Side-chain replacements in a minibinder against a Pseudomonas GAF domain protein

The target is a GAF domain-containing protein from Pseudomonas. Its site is mainly helical, with a hydrophobic stretch near the C-terminus bordered by charged and polar residues. Nothing here is measured: all structures and effects on binding are computed predictions.

Target sequence: MMRTLENDLSIIARISAVGVILKVISESTLLRFVAIARVTEDSWTTCAVLDLIGFGLKVGDPLDVTTTLCREVHASQDSILINNASADTRYCSHPTPKQYGFESYISVPIFRRDGSFFGTLCALNPEPANLDETKTLAMMSSFTHLLSLEIETQENLIETESKLLDEKLTANPESIFLPWLAMICAIHCSPFVRVHSGC

Starting binder, 76 residues: MSEVKLSYEKRQEIKEAVSLFLDAFLEEKGLEFTPEIKEILVQRFIAASKPTPDFAEKIKKYMENNPFMKRYLERQ

Co-folded model of the target and the binder:
């Protein structure tokens, strides 16, 4: 199965625990925006989100990865935790907190079981926080480990399901594929007969 | 020429319409797929069709003009 953005969004959507994970993180940290993002060198895409601040991201929405701190997580493969961006010597002059309107921020890498980078589990809030870094990152890392296992499980299930579908299509091509084609032709074709010489 | 990028909301509307078409068709043929396998088939149909923003509306109009599918829609 190909690791496409649409497939990766579907994988996260199939993990039933995601909603509870985001809620537990928000309740434990008091950070009112929590998300799972698919992150590559060139892209940042929302896979799941709990948005209690009106940030406005929905599943499938991109951010410019170059404006995010998740790019730094991707590059370093290490977590970021910021309790107060305005007071943090690493980030007080960084443009990202002002651009997105946050003072507190967490981002932890999600790796696939083969070690490849999938994206980030992240949270933020407009107001400063007082998080214990060691304890908070340990909790976040436990969730990213669970997500790593669930991603592998869903990838394997989708692969198996895809093989089963291929067998069904081979056995019954006329029953399944032809009715779809007929509908597509009716929707896209002119009322006049489309002939190979006229098209 | 250039393809129009579809919003997530439009993609979901199309997914729901394709799924509804497939449900009606599978019922007519007496075939059953698990929800997981059906989802893969739905994604394949969408990818192959390169849908326009009004694709979901067109599917529903097609179904309304098919007597079996029209009756299926009326039962939902």
């Amino acid at each position: 199965m190909m690791r496409t953005l649409e497939n990766d969004l579907s994988i996260i959507a199939r993990i039933s625990a995601v909603g509870v994970i985001l809620k537990v993180i928000s309740e434990s940290t008091l950070l009112r925006f929590v998300a799972i993002a698919r992150v590559t060198e060139d892209s940042w895409t929302t896979c799941a989100v709990l948005d209690l601040i009106g940030f406005g991201l929905k599943v499938g929405d991109p951010l410019d990865v170059t404006t995010t701190l998740c790019r730094e997580v991707h590059a370093s493969q290490d977590s970021i935790l910021i309790n107060n961006a305005s007071a943090d010597t690493r980030y007080c002059s960084h443009p990202t907190p002002k651009q997105y309107g946050f003072e507190s921020y967490i981002s932890v890498p999600i790796f696939r079981r083969d070690g490849s980078f999938f994206g980030t589990l992240c949270a933020l809030n407009p107001e400063p926080a007082n998080l214990d870094e060691t304890k908070t990152l340990a909790m976040m890392s436990s969730f990213t480990h669970l997500l790593s296992l669930e991603i592998e499980t869903q990838e394997n299930l989708i692969e198996t399901e895809s093989k089963l579908l291929d067998e069904k299509l081979t056995a019954n091509p006329e029953s399944i594929f032809l009715p779809w084609l007929a509908m597509i032709c009716a929707i896209h074709c002119s009322p006049f007969v489309r002939v190979h010489s006229g098209c | 020429m250039s393809e129009v990028k579809l919003s997530y909301e439009k993609r979901q509307e199309i997914k729901e319409a394709v799924s509804l078409f497939l449900d009606a068709f599978l019922e007519e043929k007496g075939l059953e797929f698990t929800p997981e396998i059906k989802e893969i088939l739905v994604q394949r149909f969408i990818a192959a069709s390169k849908p326009t923003p009004d694709f979901a509306e067109k599917i529903k109009k097609y179904m309304e003009n098919n007597p079996f599918m029209k009756r299926y829609l009326e039962r939902q």

Initially, binder Val18 and Phe21 (helix 1), Phe45 (helix 2) and Phe55 (helix 3) surround target Trp180, while binder Phe33, Ile37, Ile40 and Leu41 gather around target Leu165. Each mutant carries two binder replacements and is compared with the parent sequence, the best design up to that point. Each outcome therefore belongs to the pair.

1. The Glu9→Asp, Gln43→Glu mutant has weaker predicted binding than the parent sequence. Glu9 in helix 1 starts with no steady contact, and Gln43 in helix 2 only grazes target Glu6. The mutant cannot be placed reliably on the target. Repulsion between the new Glu43 and target Glu6 is possible, but such sparse contacts explain little.

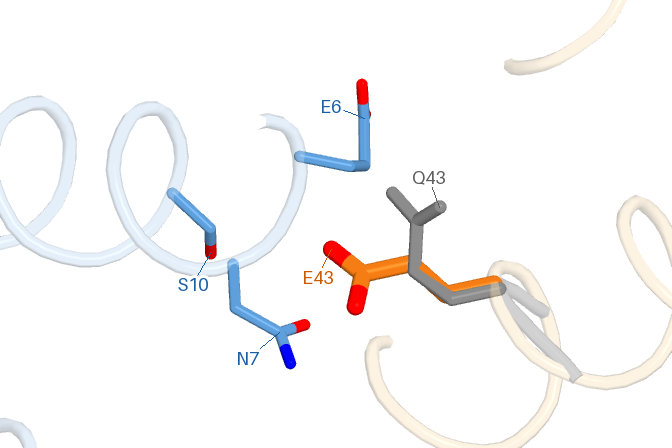
Gln43→Glu is overlaid on the parent pose, with the old side chain gray, the new one orange, and target Glu6, Asn7 and Ser10 blue. Here and below, any dashes link polar atoms that lie close in one sampled model; the text goes by what most predictions agree on, which may be fewer bonds.

2. Per the model, Val18→Ile with Phe45→Ala probably lowers affinity. Both original residues rest against target Trp180, and Phe45 also meets target Phe177. No dependable complex emerges for the mutant, plausibly because alanine is too small to cover these aromatic rings.

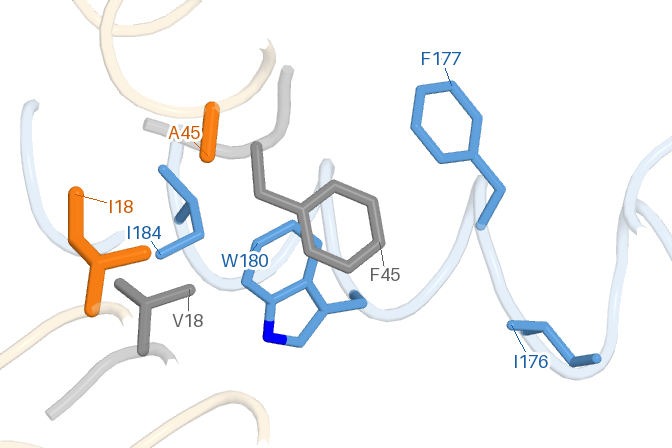
Val18→Ile and Phe45→Ala are shown with target Phe177 and Trp180.

3. Once Glu36→Gly and Phe45→Leu are made in helix 2, the binder is expected to grip more tightly, and both are carried forward. Leu45 retains the contacts with target Phe177 and Trp180, so a ring appears unnecessary. Glu36 lay against target Glu161, whereas glycine only brushes it and target Arg14, which may relieve repulsion between acids. Elsewhere, binder Arg11 gains a salt bridge to target Glu6, and binder Glu39 gains a hydrogen bond to target Ser10 and a salt bridge to target Arg14.

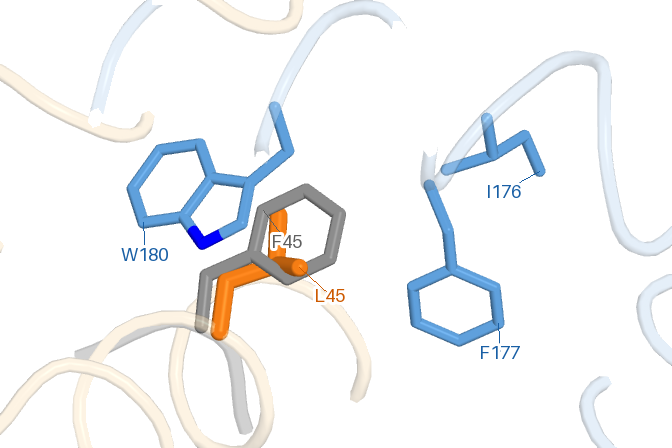
Phe45→Leu is shown with target Ile176, Phe177 and Trp180.

4. Met1→Leu with Phe55→Leu likely makes a looser binder in the model. Position 1 has no stable contact either way. Phe55 lies against target Trp180 and Ile184, but leucine only just reaches the latter. The binder shifts and its Ser49 loses a hydrogen bond to target Trp180, suggesting that the larger ring helps seat helix 3.

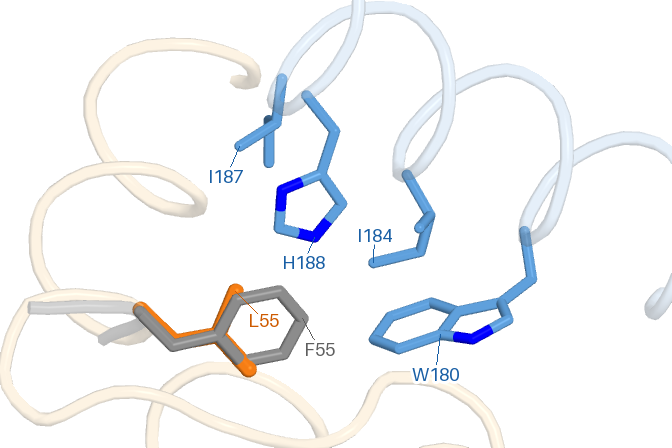
Phe55→Leu is shown with target Trp180, Ile184 and Ile187.

5. Ile37→Tyr with Leu45→Val is predicted to come out far behind the parent sequence. Ile37 in helix 2 touches target Glu161, Leu164 and Leu165, and Leu45 covers target Phe177 and Trp180. The mutant has no well-defined placement. Tyrosine may crowd the target helix, while the shorter, β-branched valine may fall short of the rings.

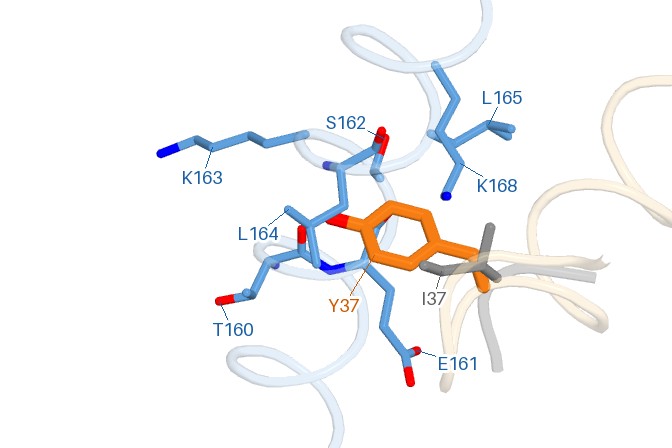
Ile37→Tyr is overlaid on the parent pose beside target Glu161, Leu164 and Leu165.

6. The expectation is that Ile37→Leu with Glu39→Gln weakens binding. Leu37 keeps the isoleucine's neighbours and adds target Lys168. Gln39 hydrogen-bonds to target Ser10 and Arg14 but, being neutral, gives up the salt bridge to the arginine. That lost charge pair is a plausible cause.

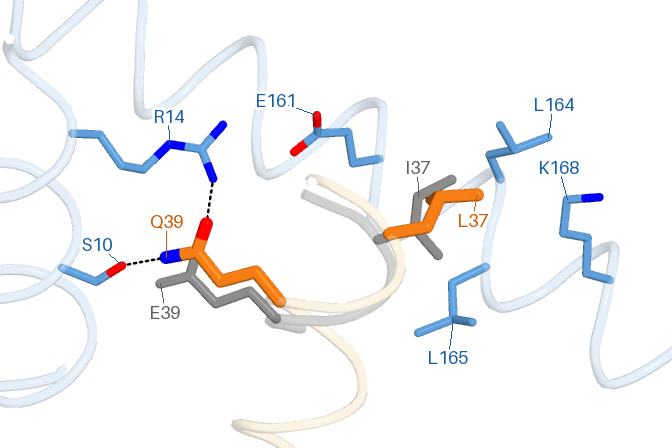
Ile37→Leu and Glu39→Gln are shown with target Ser10, Arg14, Leu165 and Lys168.

7. For the Gly36→Ser, Leu45→Glu mutant, computed binding is weaker than that of the parent sequence. Ser36 adds a hydrogen bond to target Glu161, and Glu45 adds one to target Trp180 but leaves target Phe177. Although some hydrophobic contacts appear elsewhere, binder Glu39 and Ser49 lose their hydrogen bonds. The cost of placing a charge in a hydrophobic patch probably outweighs the gains.

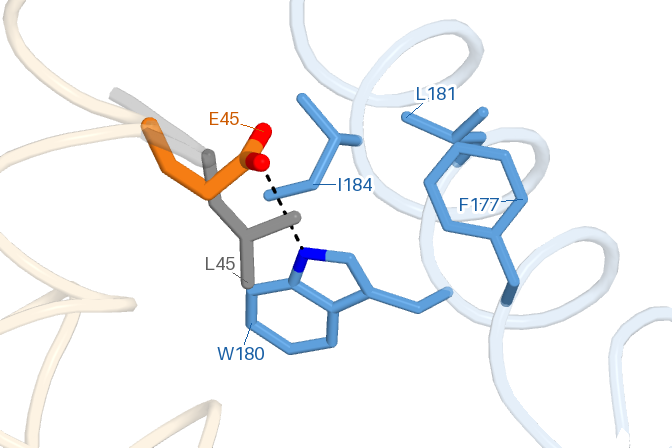
Leu45→Glu is shown with target Phe177, Trp180 and Ile184.

8. According to the model, Gly36→His with Glu39→Leu probably reduces affinity. His36 reaches target Arg14 and hydrogen-bonds to target Glu161. Leu39, however, merely skims target Ser10 and loses both polar links of the glutamate, and binder Ile40 parts from target Ile158. The added contacts at position 36 apparently do not compensate.

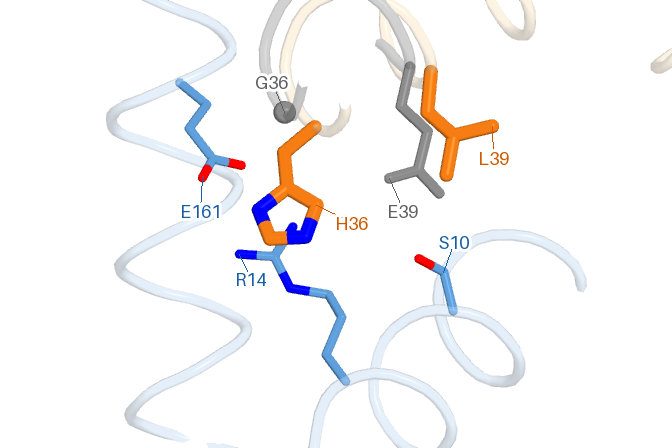
Gly36→His and Glu39→Leu are shown with target Ser10, Arg14 and Glu161.

9. With Glu9→Trp and Leu41→Tyr in place, the predicted grip is far looser. In the current parent sequence, Glu9 forms a salt bridge with target Lys58, and Leu41 in helix 2 nestles against target Leu165 and Ile176. The mutant's position is uncertain. Tryptophan cannot keep the charge pair, and tyrosine may be too bulky for the leucine's space.

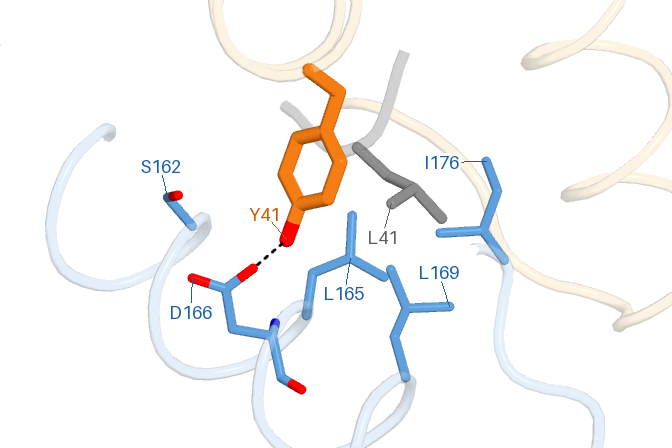
Leu41→Tyr is shown with target Leu165, Leu169 and Ile176.

10. Phe25→Met with Thr52→Tyr likely gives a far looser binder, as modelled. Phe25 in helix 1 covers target Ser175, Ile176 and Pro179, whereas Thr52 sits in a loop without a lasting contact. No trustworthy complex is obtained, and the old contacts do not explain so large a loss.

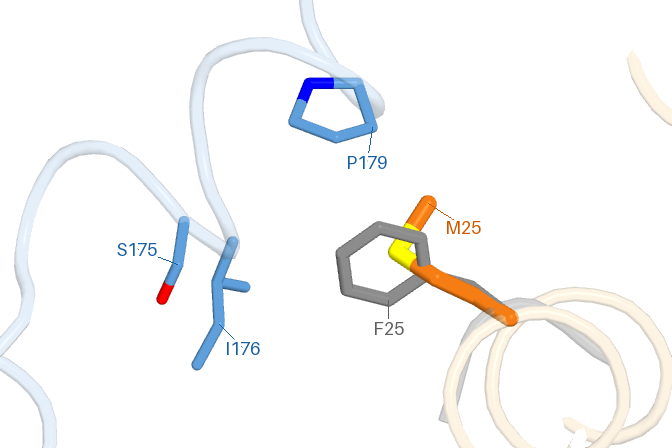
Phe25→Met is overlaid on the parent pose beside target Ser175, Ile176 and Pro179.

11. Glu39→Asp with Phe55→Arg should, by prediction, finish far behind the parent sequence. Its binding geometry is unresolved. Aspartate keeps the charge but may be too short to reach target Ser10 and Arg14, while arginine brings a charge to where phenylalanine met hydrophobic target Trp180 and Ile184.

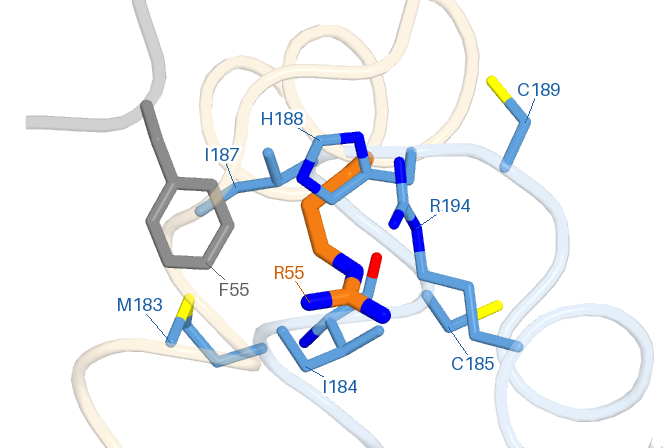
Phe55→Arg is overlaid on the parent pose beside target Met183, Ile184 and Ile187.

12. The prediction is that Ile37→Trp with Phe55→Lys greatly weakens binding. Again, no reliable arrangement is found. Tryptophan may overfill the isoleucine's place beside target Leu164 and Leu165, and charged lysine seems a poor substitute for a ring against target Trp180 and Ile184.

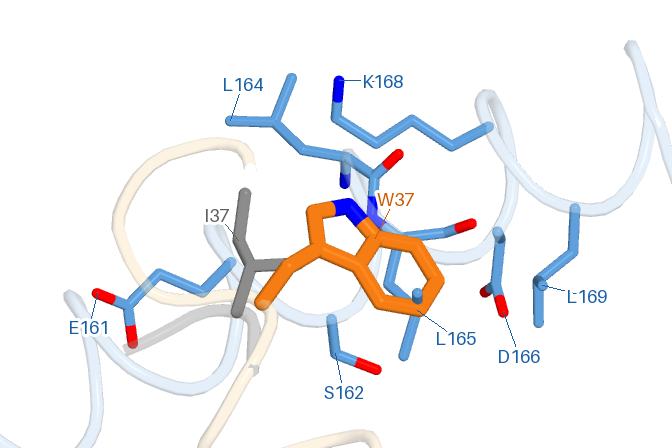
Ile37→Trp is overlaid on the parent pose beside target Leu164, Leu165 and Lys168.

13. The Phe21→Tyr, Ile37→Glu mutant has stronger predicted binding and becomes the parent sequence. Tyr21 stays on target Trp180 but loses target Met183. Glu37 exchanges the isoleucine's contacts with target Glu161, Leu164 and Leu165 for a salt bridge to target Lys168, suggesting that charge pairing can replace hydrophobic packing here. The backbones of binder Glu32 and Leu45 also gain hydrogen bonds to target Lys168 and Trp180, respectively.

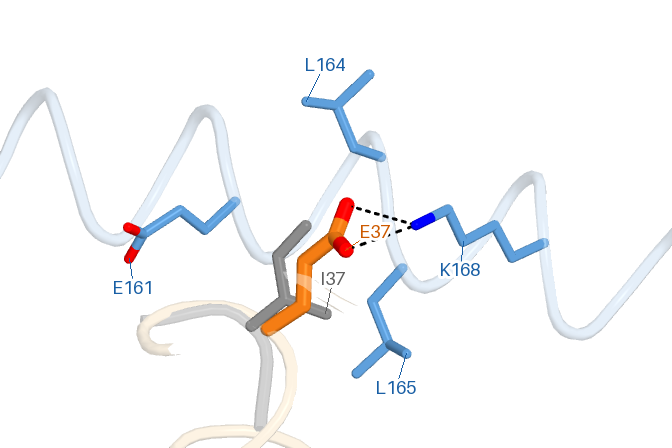
Ile37→Glu is shown with target Glu161, Leu164, Leu165 and Lys168.

14. In the model, Phe25→Leu with Gln43→Asn probably raises affinity, and both are kept. Leu25 preserves the contacts with target Ile176 and Pro179. Gln43 only brushed target Asn7 and Ser10, whereas the shorter Asn43 hydrogen-bonds to target Glu6. Binder Arg11 leaves that glutamate for a salt bridge to target Asp61 and a hydrogen bond to the backbone of target Val59. This rearranged polar network may contribute to the gain.

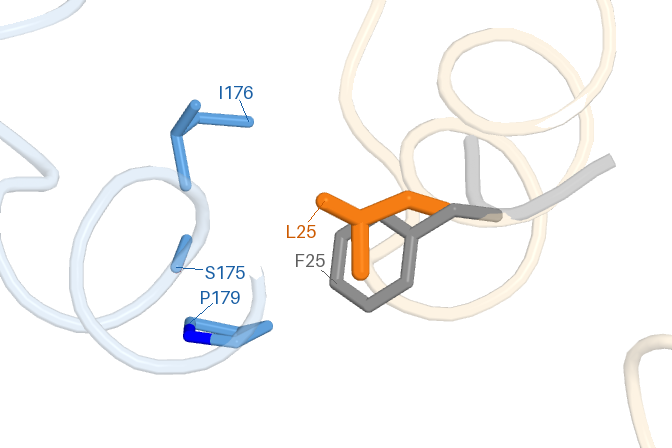
Phe25→Leu is shown with target Ser175, Ile176 and Pro179.

15. Once Val18→Leu and Glu37→Asn are made, the binder is expected to hold far more loosely. The mutant lacks a clear binding mode. Neutral asparagine cannot maintain the salt bridge to target Lys168, and leucine may crowd target Trp180 where valine fitted.

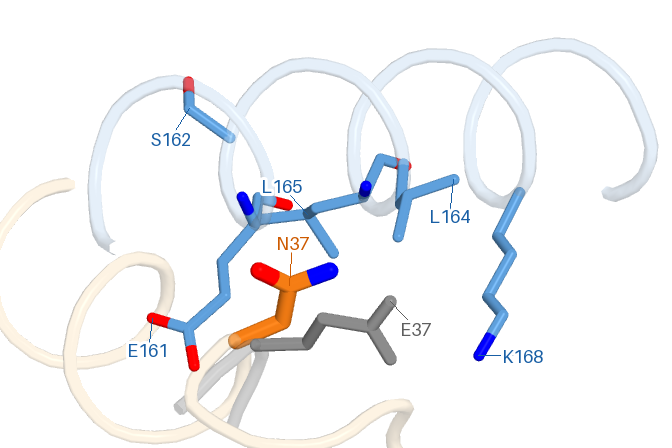
Glu37→Asn is overlaid on the parent pose beside target Glu161, Leu165 and Lys168.

The best design overall is mutant 14, which carries Phe21→Tyr, Phe25→Leu, Glu36→Gly, Ile37→Glu, Gln43→Asn and Phe45→Leu. It is predicted to bind far better than the starting binder, with a confidently modelled interface.

Final sequence: MSEVKLSYEKRQEIKEAVSLYLDALLEEKGLEFTPGEKEILVNRLIAASKPTPDFAEKIKKYMENNPFMKRYLERQ

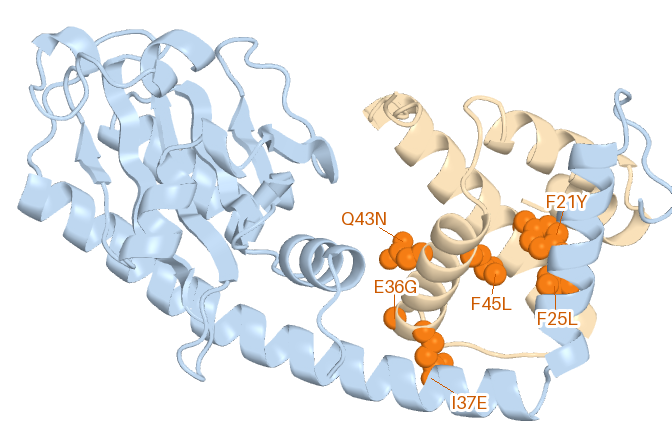
The final complex shows the target in pale blue and the binder in pale orange, with side chains that differ from the start as orange spheres.

Against this target, the predictions favor a closely fitted hydrophobic core. Target Trp180 is best surrounded by a small valine at binder position 18, an aromatic ring at 21, leucine at 45 and phenylalanine at 55. In the final complex, binder Tyr21 also touches target Met183 and hydrogen-bonds to the backbone of target Pro179. Binder Leu25 covers target Ile176 and Pro179, while binder Phe33, Ile40 and Leu41 enclose target Leu165.

Around the core, the predictions favor complementary charges: binder Glu37, Glu39, Arg44 and Arg11 pair with target Lys168, Arg14, Asp166 and Asp61, respectively. Glycine at binder position 36 and asparagine at 43 accompany these pairs. Although no replacement is assessed alone, the predictions argue against charged or smaller side chains in place of binder Leu45 and Phe55, bulky rings at 37 or 41, larger residues at 18, and loss of the glutamate at 37 or 39.